Side-chain substitutions in a nanobody designed against PhyH

The target was the phytanoyl-CoA dioxygenase PhyH from Actinomycetes.

Target sequence: MDIEGFVRDGHVVIRRAFDADVAAACRAVIWTALRSHGIDRADRGTWRIPKVEVECPPGGPFAAAAGGAALLDAVDALIGAGRWRAPIPAHGGMPVKFPSEDWPGGTGWHIEGNWWGGEDYWTDVRSTGRGLTAFFLFSDIGPDDAPTRLVSGSHLFVPPLLAAAGPAGMSGTAVAERLRPSVLHRPVTHATGRAGDVYLLHPFMVHTATWPHSGTTPRMMSQPGIAVPDGFDLDGTDPSPVARAIVQGLTLAPER

Starting nanobody, numbered sequentially rather than by an antibody scheme: QVQLVESGGGLVQAGGSLRLSCAASGRTDNLDSIGWFRQAQGKEREFVATIIFISRKGYYTNSVKGRFTISRDDATNTVYLQMNSLKPEDTAIYYCAAKGLFNTGPYKDEEGYDYWGQGTQVTVSS

All structures and binding outcomes described here were computed, not measured.

The first candidate carried K57G in CDR2, and its predicted binding was weaker than that of the starting design. Lys57 had formed a salt bridge with the target's Asp144 and rested against Ser214. With glycine there, the complex could not be modelled reliably. Glycine offers neither charge nor reach, so the lysine had probably helped to hold this loop in place. The starting design remained the incumbent.

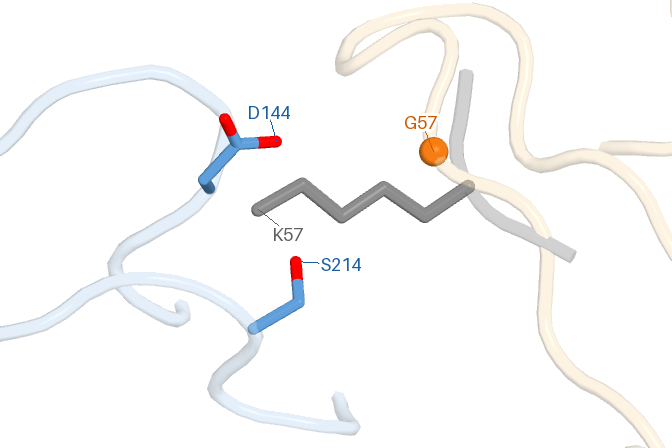
K57G beside target Asp144 and Ser214, with the old side chain in gray, the new in orange and target residues in blue. These views use one predicted model apiece and draw its polar contacts as dashes; the description keeps to bonds found in a majority of the models.

Combining R27H in CDR1 with N103D in CDR3 was expected to reduce affinity. Arg27 had lain against the target's His185 and hydrogen-bonded to its backbone, whereas the binder's Asn103 had no consistent partner. Histidine may be too short to replace arginine here, and aspartate adds a negative charge, but the candidate's placement was too uncertain to separate these effects. Neither substitution was kept.

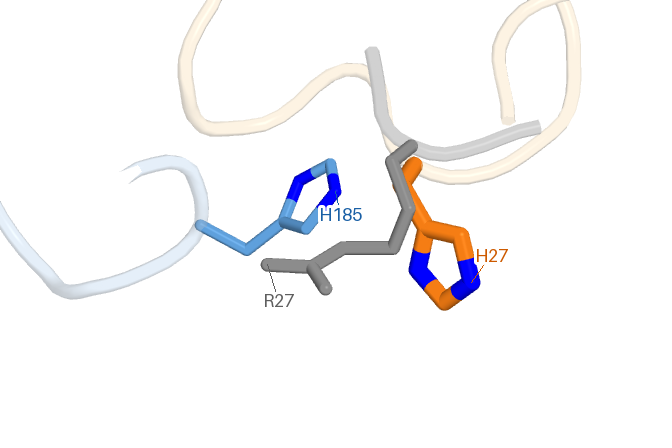
R27H near target His185.

Y107F, in CDR3, was predicted to boost binding. Tyr107 had packed against the target's Pro212 and hydrogen-bonded to the backbone of Glu101. Phenylalanine gave up that bond but kept the ring against the proline. Meanwhile the binder's Ile52 reached Pro212, and its Lys108 formed a salt bridge with Glu101. Removing the hydroxyl may have let these neighbors settle into better positions. This candidate became the incumbent.

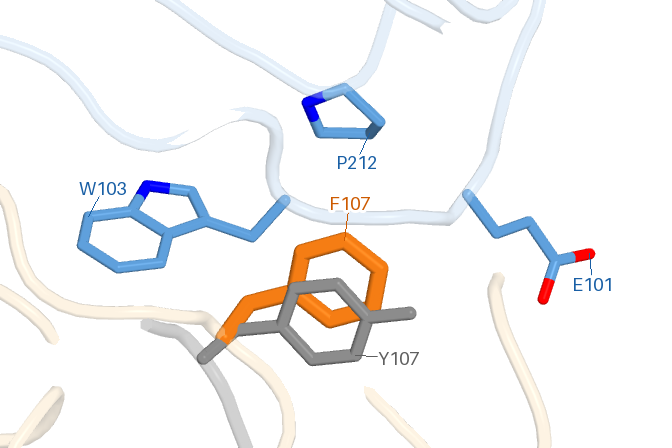
Y107F with target Glu101, Trp103 and Pro212.

The calculation strongly disfavored the CDR3 pair F102I and F107L. Phe102 had sat among the target's Trp109, Val151, Val183, Leu184 and Val188, with its backbone hydrogen-bonded to Trp109 and Arg180, while Phe107 covered Pro212. The candidate yielded no dependable arrangement of the two proteins. Both replacements were hydrophobic, which suggested that the size or flat shape of at least one ring mattered too. Both phenylalanines stayed.

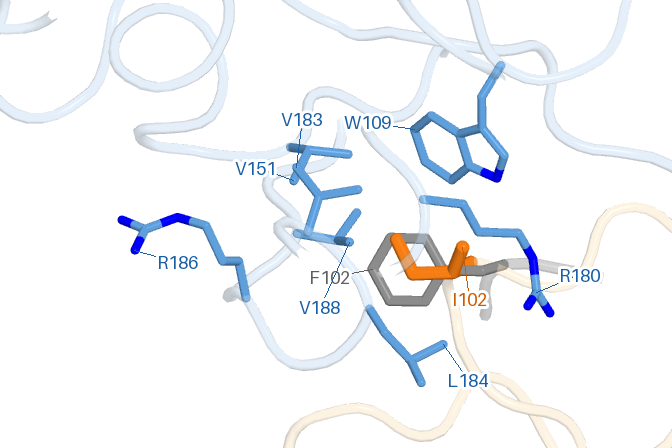
F102I amid target Trp109, Val151, Val183, Leu184 and Val188.

With I54F and K57R together in CDR2, predicted binding was stronger. Ile54 had touched the target's Pro143 and His190, and the larger phenylalanine extended that patch to Pro147 and Thr192. Arg57 preserved the salt bridge to Asp144, also packed against that residue, and hydrogen-bonded to Ser214, whose backbone the lysine had bonded. The binder's Ser55 gained contact with Pro143, although Ile52 left Pro212. Broader ring packing and the branched, charged tip of arginine could each have contributed. Both passed into the new incumbent.

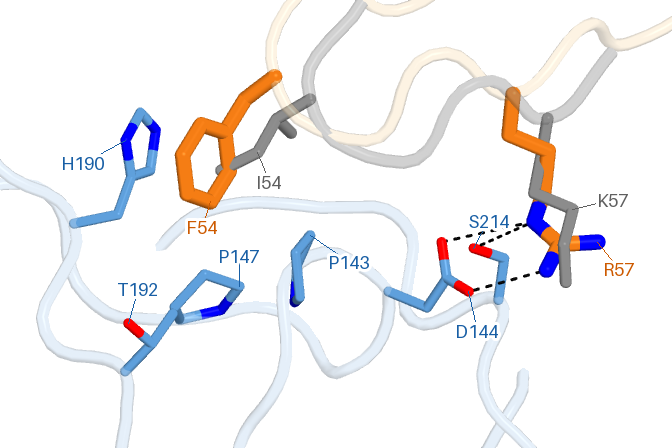
I54F and K57R with target Pro143, Asp144, Pro147, His190, Thr192 and Ser214.

N30S in CDR1, accompanied by the reversion F54I, was predicted to diminish binding. Asn30 had packed against the target's His185, which serine only grazed. Ile54 again reached just Pro143 and His190. Arg57 gained a hydrogen bond to the backbone of target Ser214, but the binder's Tyr59 lost its hold on that serine and Ser55 left Pro143. The result was consistent with a useful ring at position 54, though the smaller residue at 30 could share responsibility. The incumbent was retained.

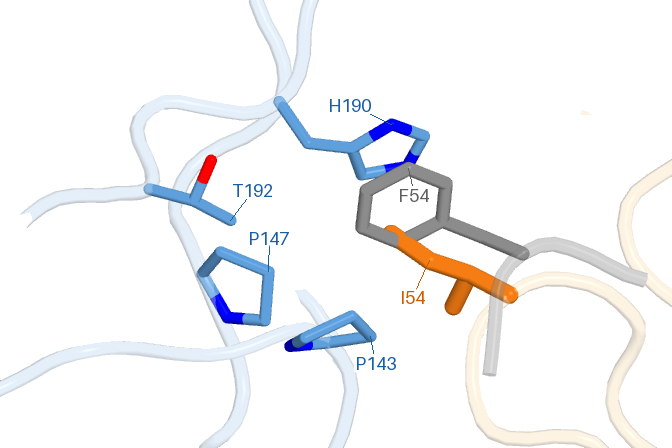
F54I opposite target Pro143, Pro147, His190 and Thr192.

The CDR2 substitution Y59F was expected to enhance affinity. Tyr59 had packed against the target's Glu101, Pro212 and Ser214 and hydrogen-bonded to the serine. Phenylalanine kept the packing without the bond. A hydroxyl must shed water to enter an interface, and this one's hydrogen bond may not have repaid that cost, although the contacts alone did not explain the gain. Phe59 was carried forward.

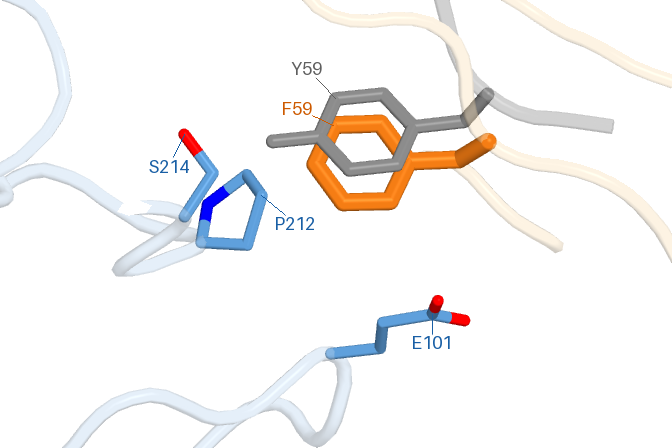
Y59F beside target Glu101, Pro212 and Ser214.

Predicted binding was weaker with F107P in CDR3. Phe107 had rested on the target's Pro212, whereas proline touched Trp103 and Trp211 instead. A salt bridge between framework Lys65 and target Glu101 also appeared, evidently without compensating. Proline is compact and restricts the backbone, so either lost coverage of Pro212 or an altered loop shape could have been responsible. The incumbent kept Phe107.

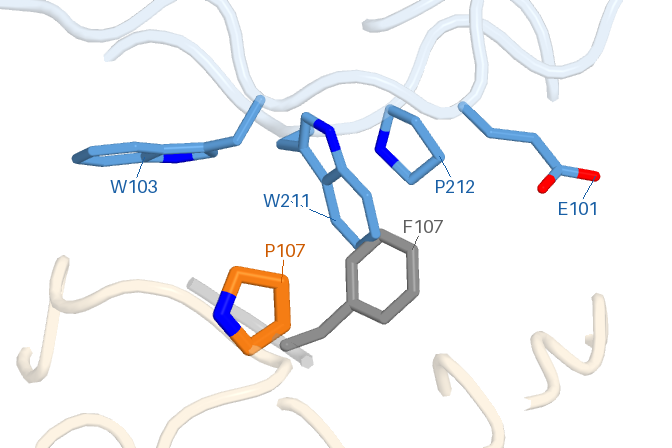
F107P with target Glu101, Trp103, Trp211 and Pro212.

A candidate bearing D32Y in CDR1 and F54E in CDR2 was expected to reduce affinity sharply. Asp32 had made a salt bridge with the target's Arg149, and Phe54 had covered Pro143, Pro147, His190 and Thr192. No trustworthy model of the complex emerged. Tyrosine cannot supply the charge that paired with the arginine, and glutamate brings a charge to a surface previously covered by a nonpolar ring. Either could have been damaging, and both were discarded.

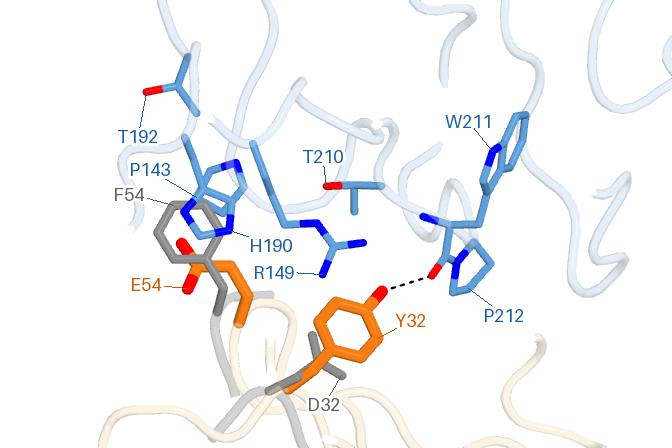
F54E and D32Y near target Pro143, Arg149, His190 and Thr192.

T104F and K108H, both in CDR3, were disfavored by the calculation. Thr104 had fitted against the target's Trp109 and Thr208, while the bulkier phenylalanine lay against Trp103, Gly106 and Gly108 instead. His108 lacked the lysine's salt bridge to target Glu101 and merely brushed Trp211. In CDR1, Arg27 and Asn30 gained hydrogen bonds to the target's His185 and Leu184 backbone, respectively. These apparently did not offset the shifted packing, the lost ion pair or both, and the incumbent stood.

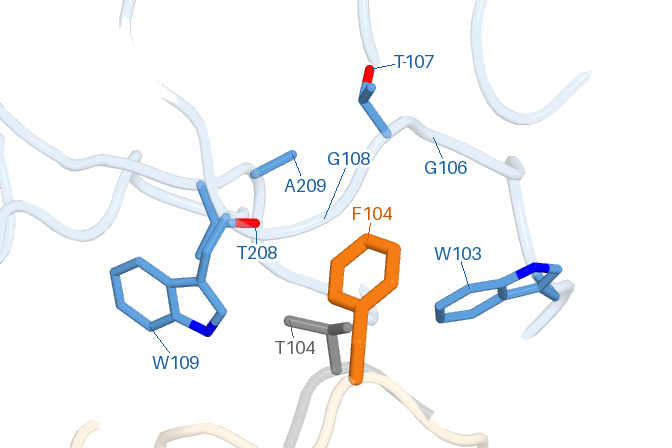
T104F with target Trp103, Gly106, Gly108, Trp109 and Thr208.

Pairing D32L in CDR1 with S55G in CDR2 was predicted to diminish binding greatly. Leucine could not reproduce the salt bridge from Asp32 to the target's Arg149, and glycine removed the side chain of a residue that had touched Pro143 and Asp144. The binding mode was left unresolved. As with D32Y, the missing negative charge was a plausible cause, but here too a second substitution prevented a firm assignment. The pair was set aside.

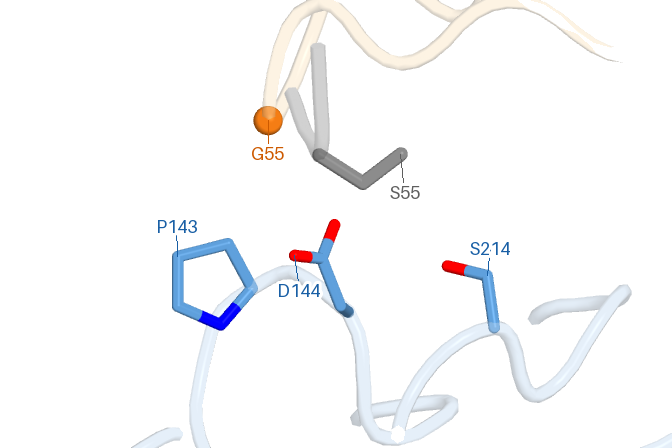
S55G near target Pro143, Asp144 and Ser214.

The calculation favored N30T in CDR1 combined with G100S in CDR3. Asn30 had by then been only skimming the target's Leu184, His185 and Arg186, whereas threonine packed against His185. Its methyl group, which serine lacks, may have suited the histidine ring. Position 100 made no sustained target contact as glycine or serine, though serine could have stiffened the loop. Their contributions could not be separated, and both entered the incumbent.

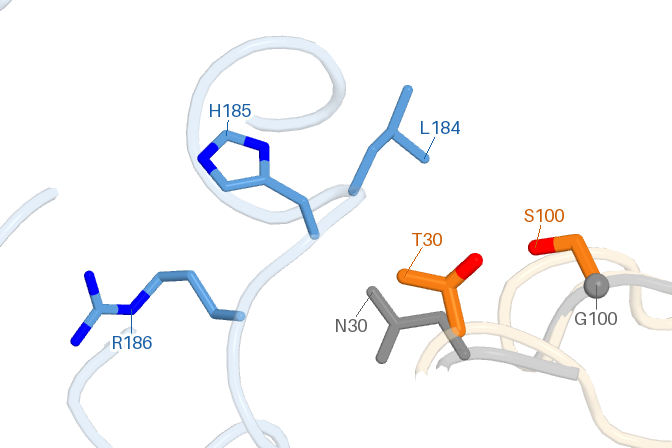
N30T and G100S, with target Leu184, His185 and Arg186.

L101Q in CDR3 made predicted binding much weaker. The binder's Leu101 had packed against the target's Arg149 and Val188. Glutamine retained the backbone hydrogen bond to Arg149 and the contact with Val188, but no longer packed against the arginine. The binder's Thr104 gained a contact with target Gly108. Arginine has a hydrocarbon stem beneath its charged tip, and leucine probably suited that stem and the nearby valine better than a polar amide did. Leu101 was retained.

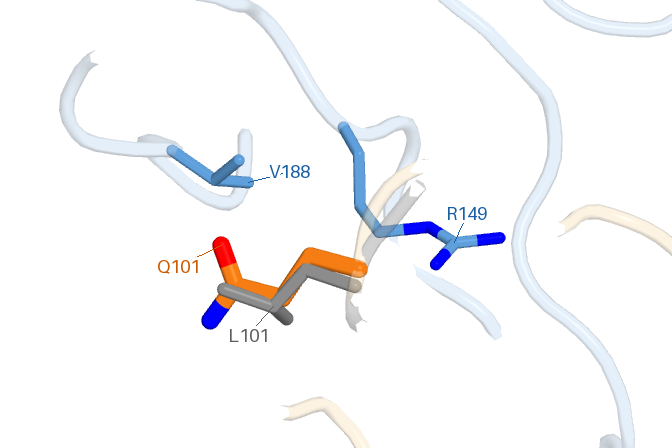
L101Q beside target Arg149 and Val188.

S33N, in CDR1, was expected to reduce affinity. Neither serine nor asparagine touched the target consistently, and the only addition was a hydrogen bond from the backbone of binder Thr104 to target Trp103. The contacts did not account for the outcome, though a larger side chain may have disturbed the nanobody's own loops. The incumbent was unchanged.

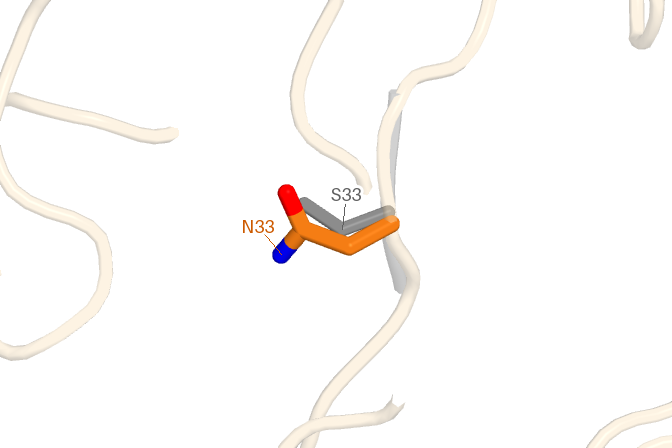
S33N, with no target residue near enough to be drawn.

F54Y, in CDR2, was strongly disfavored by the calculation. Tyrosine touched the same target residues as phenylalanine: Pro143, Pro147, His190 and Thr192. Elsewhere, the binder's Ser55 lost Pro143 and Thr104 gained target Gly108. These small shifts hardly explained so large an effect, but the added hydroxyl may have been crowded or partly buried without a partner. Phe54 stayed.

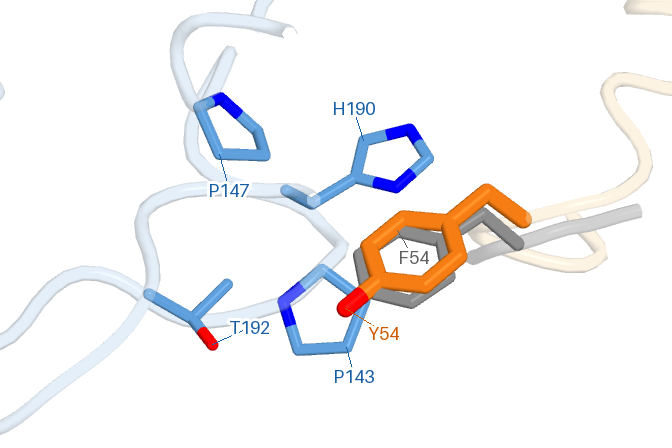
F54Y against target Pro143, Pro147, His190 and Thr192.

The best design overall therefore carried N30T, I54F, K57R, Y59F, G100S and Y107F. Its interface was modelled with confidence, and its predicted binding was far stronger than that of the starting nanobody.

Final sequence: QVQLVESGGGLVQAGGSLRLSCAASGRTDTLDSIGWFRQAQGKEREFVATIIFFSRRGFYTNSVKGRFTISRDDATNTVYLQMNSLKPEDTAIYYCAAKSLFNTGPFKDEEGYDYWGQGTQVTVSS

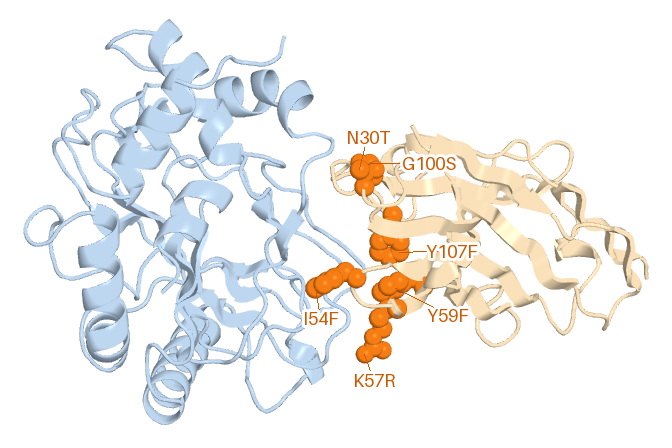
The final complex, with the target in pale blue, the binder in pale orange and side chains that differ from the start as orange spheres.

Against this target, the predictions favored nonpolar packing supported by complementary charges. Binder position 54 did best with phenylalanine over the target's Pro143, Pro147, His190 and Thr192, and positions 59 and 107 with phenylalanine around Pro212. Position 101 preferred leucine against target Arg149 and Val188. Phe102 lay among the target's Trp109, Val183, Leu184, His185 and Val188, although it was never varied alone.

The favored charges were a long, positive side chain at binder position 57 for target Asp144 and, on evidence from paired substitutions only, aspartate at 32 for Arg149 and lysine at 108 for Glu101. Paired substitutions likewise supported Arg27 and Thr30 beside target His185, Ser55 beside Pro143 and Asp144, and a compact threonine at 104 against Trp109 and Thr208. The calculation argued against glycine at binder position 57, proline at 107, glutamine at 101 and asparagine at 33. It also preferred phenylalanine to tyrosine at 54, 59 and 107, even where the tyrosine made a hydrogen bond.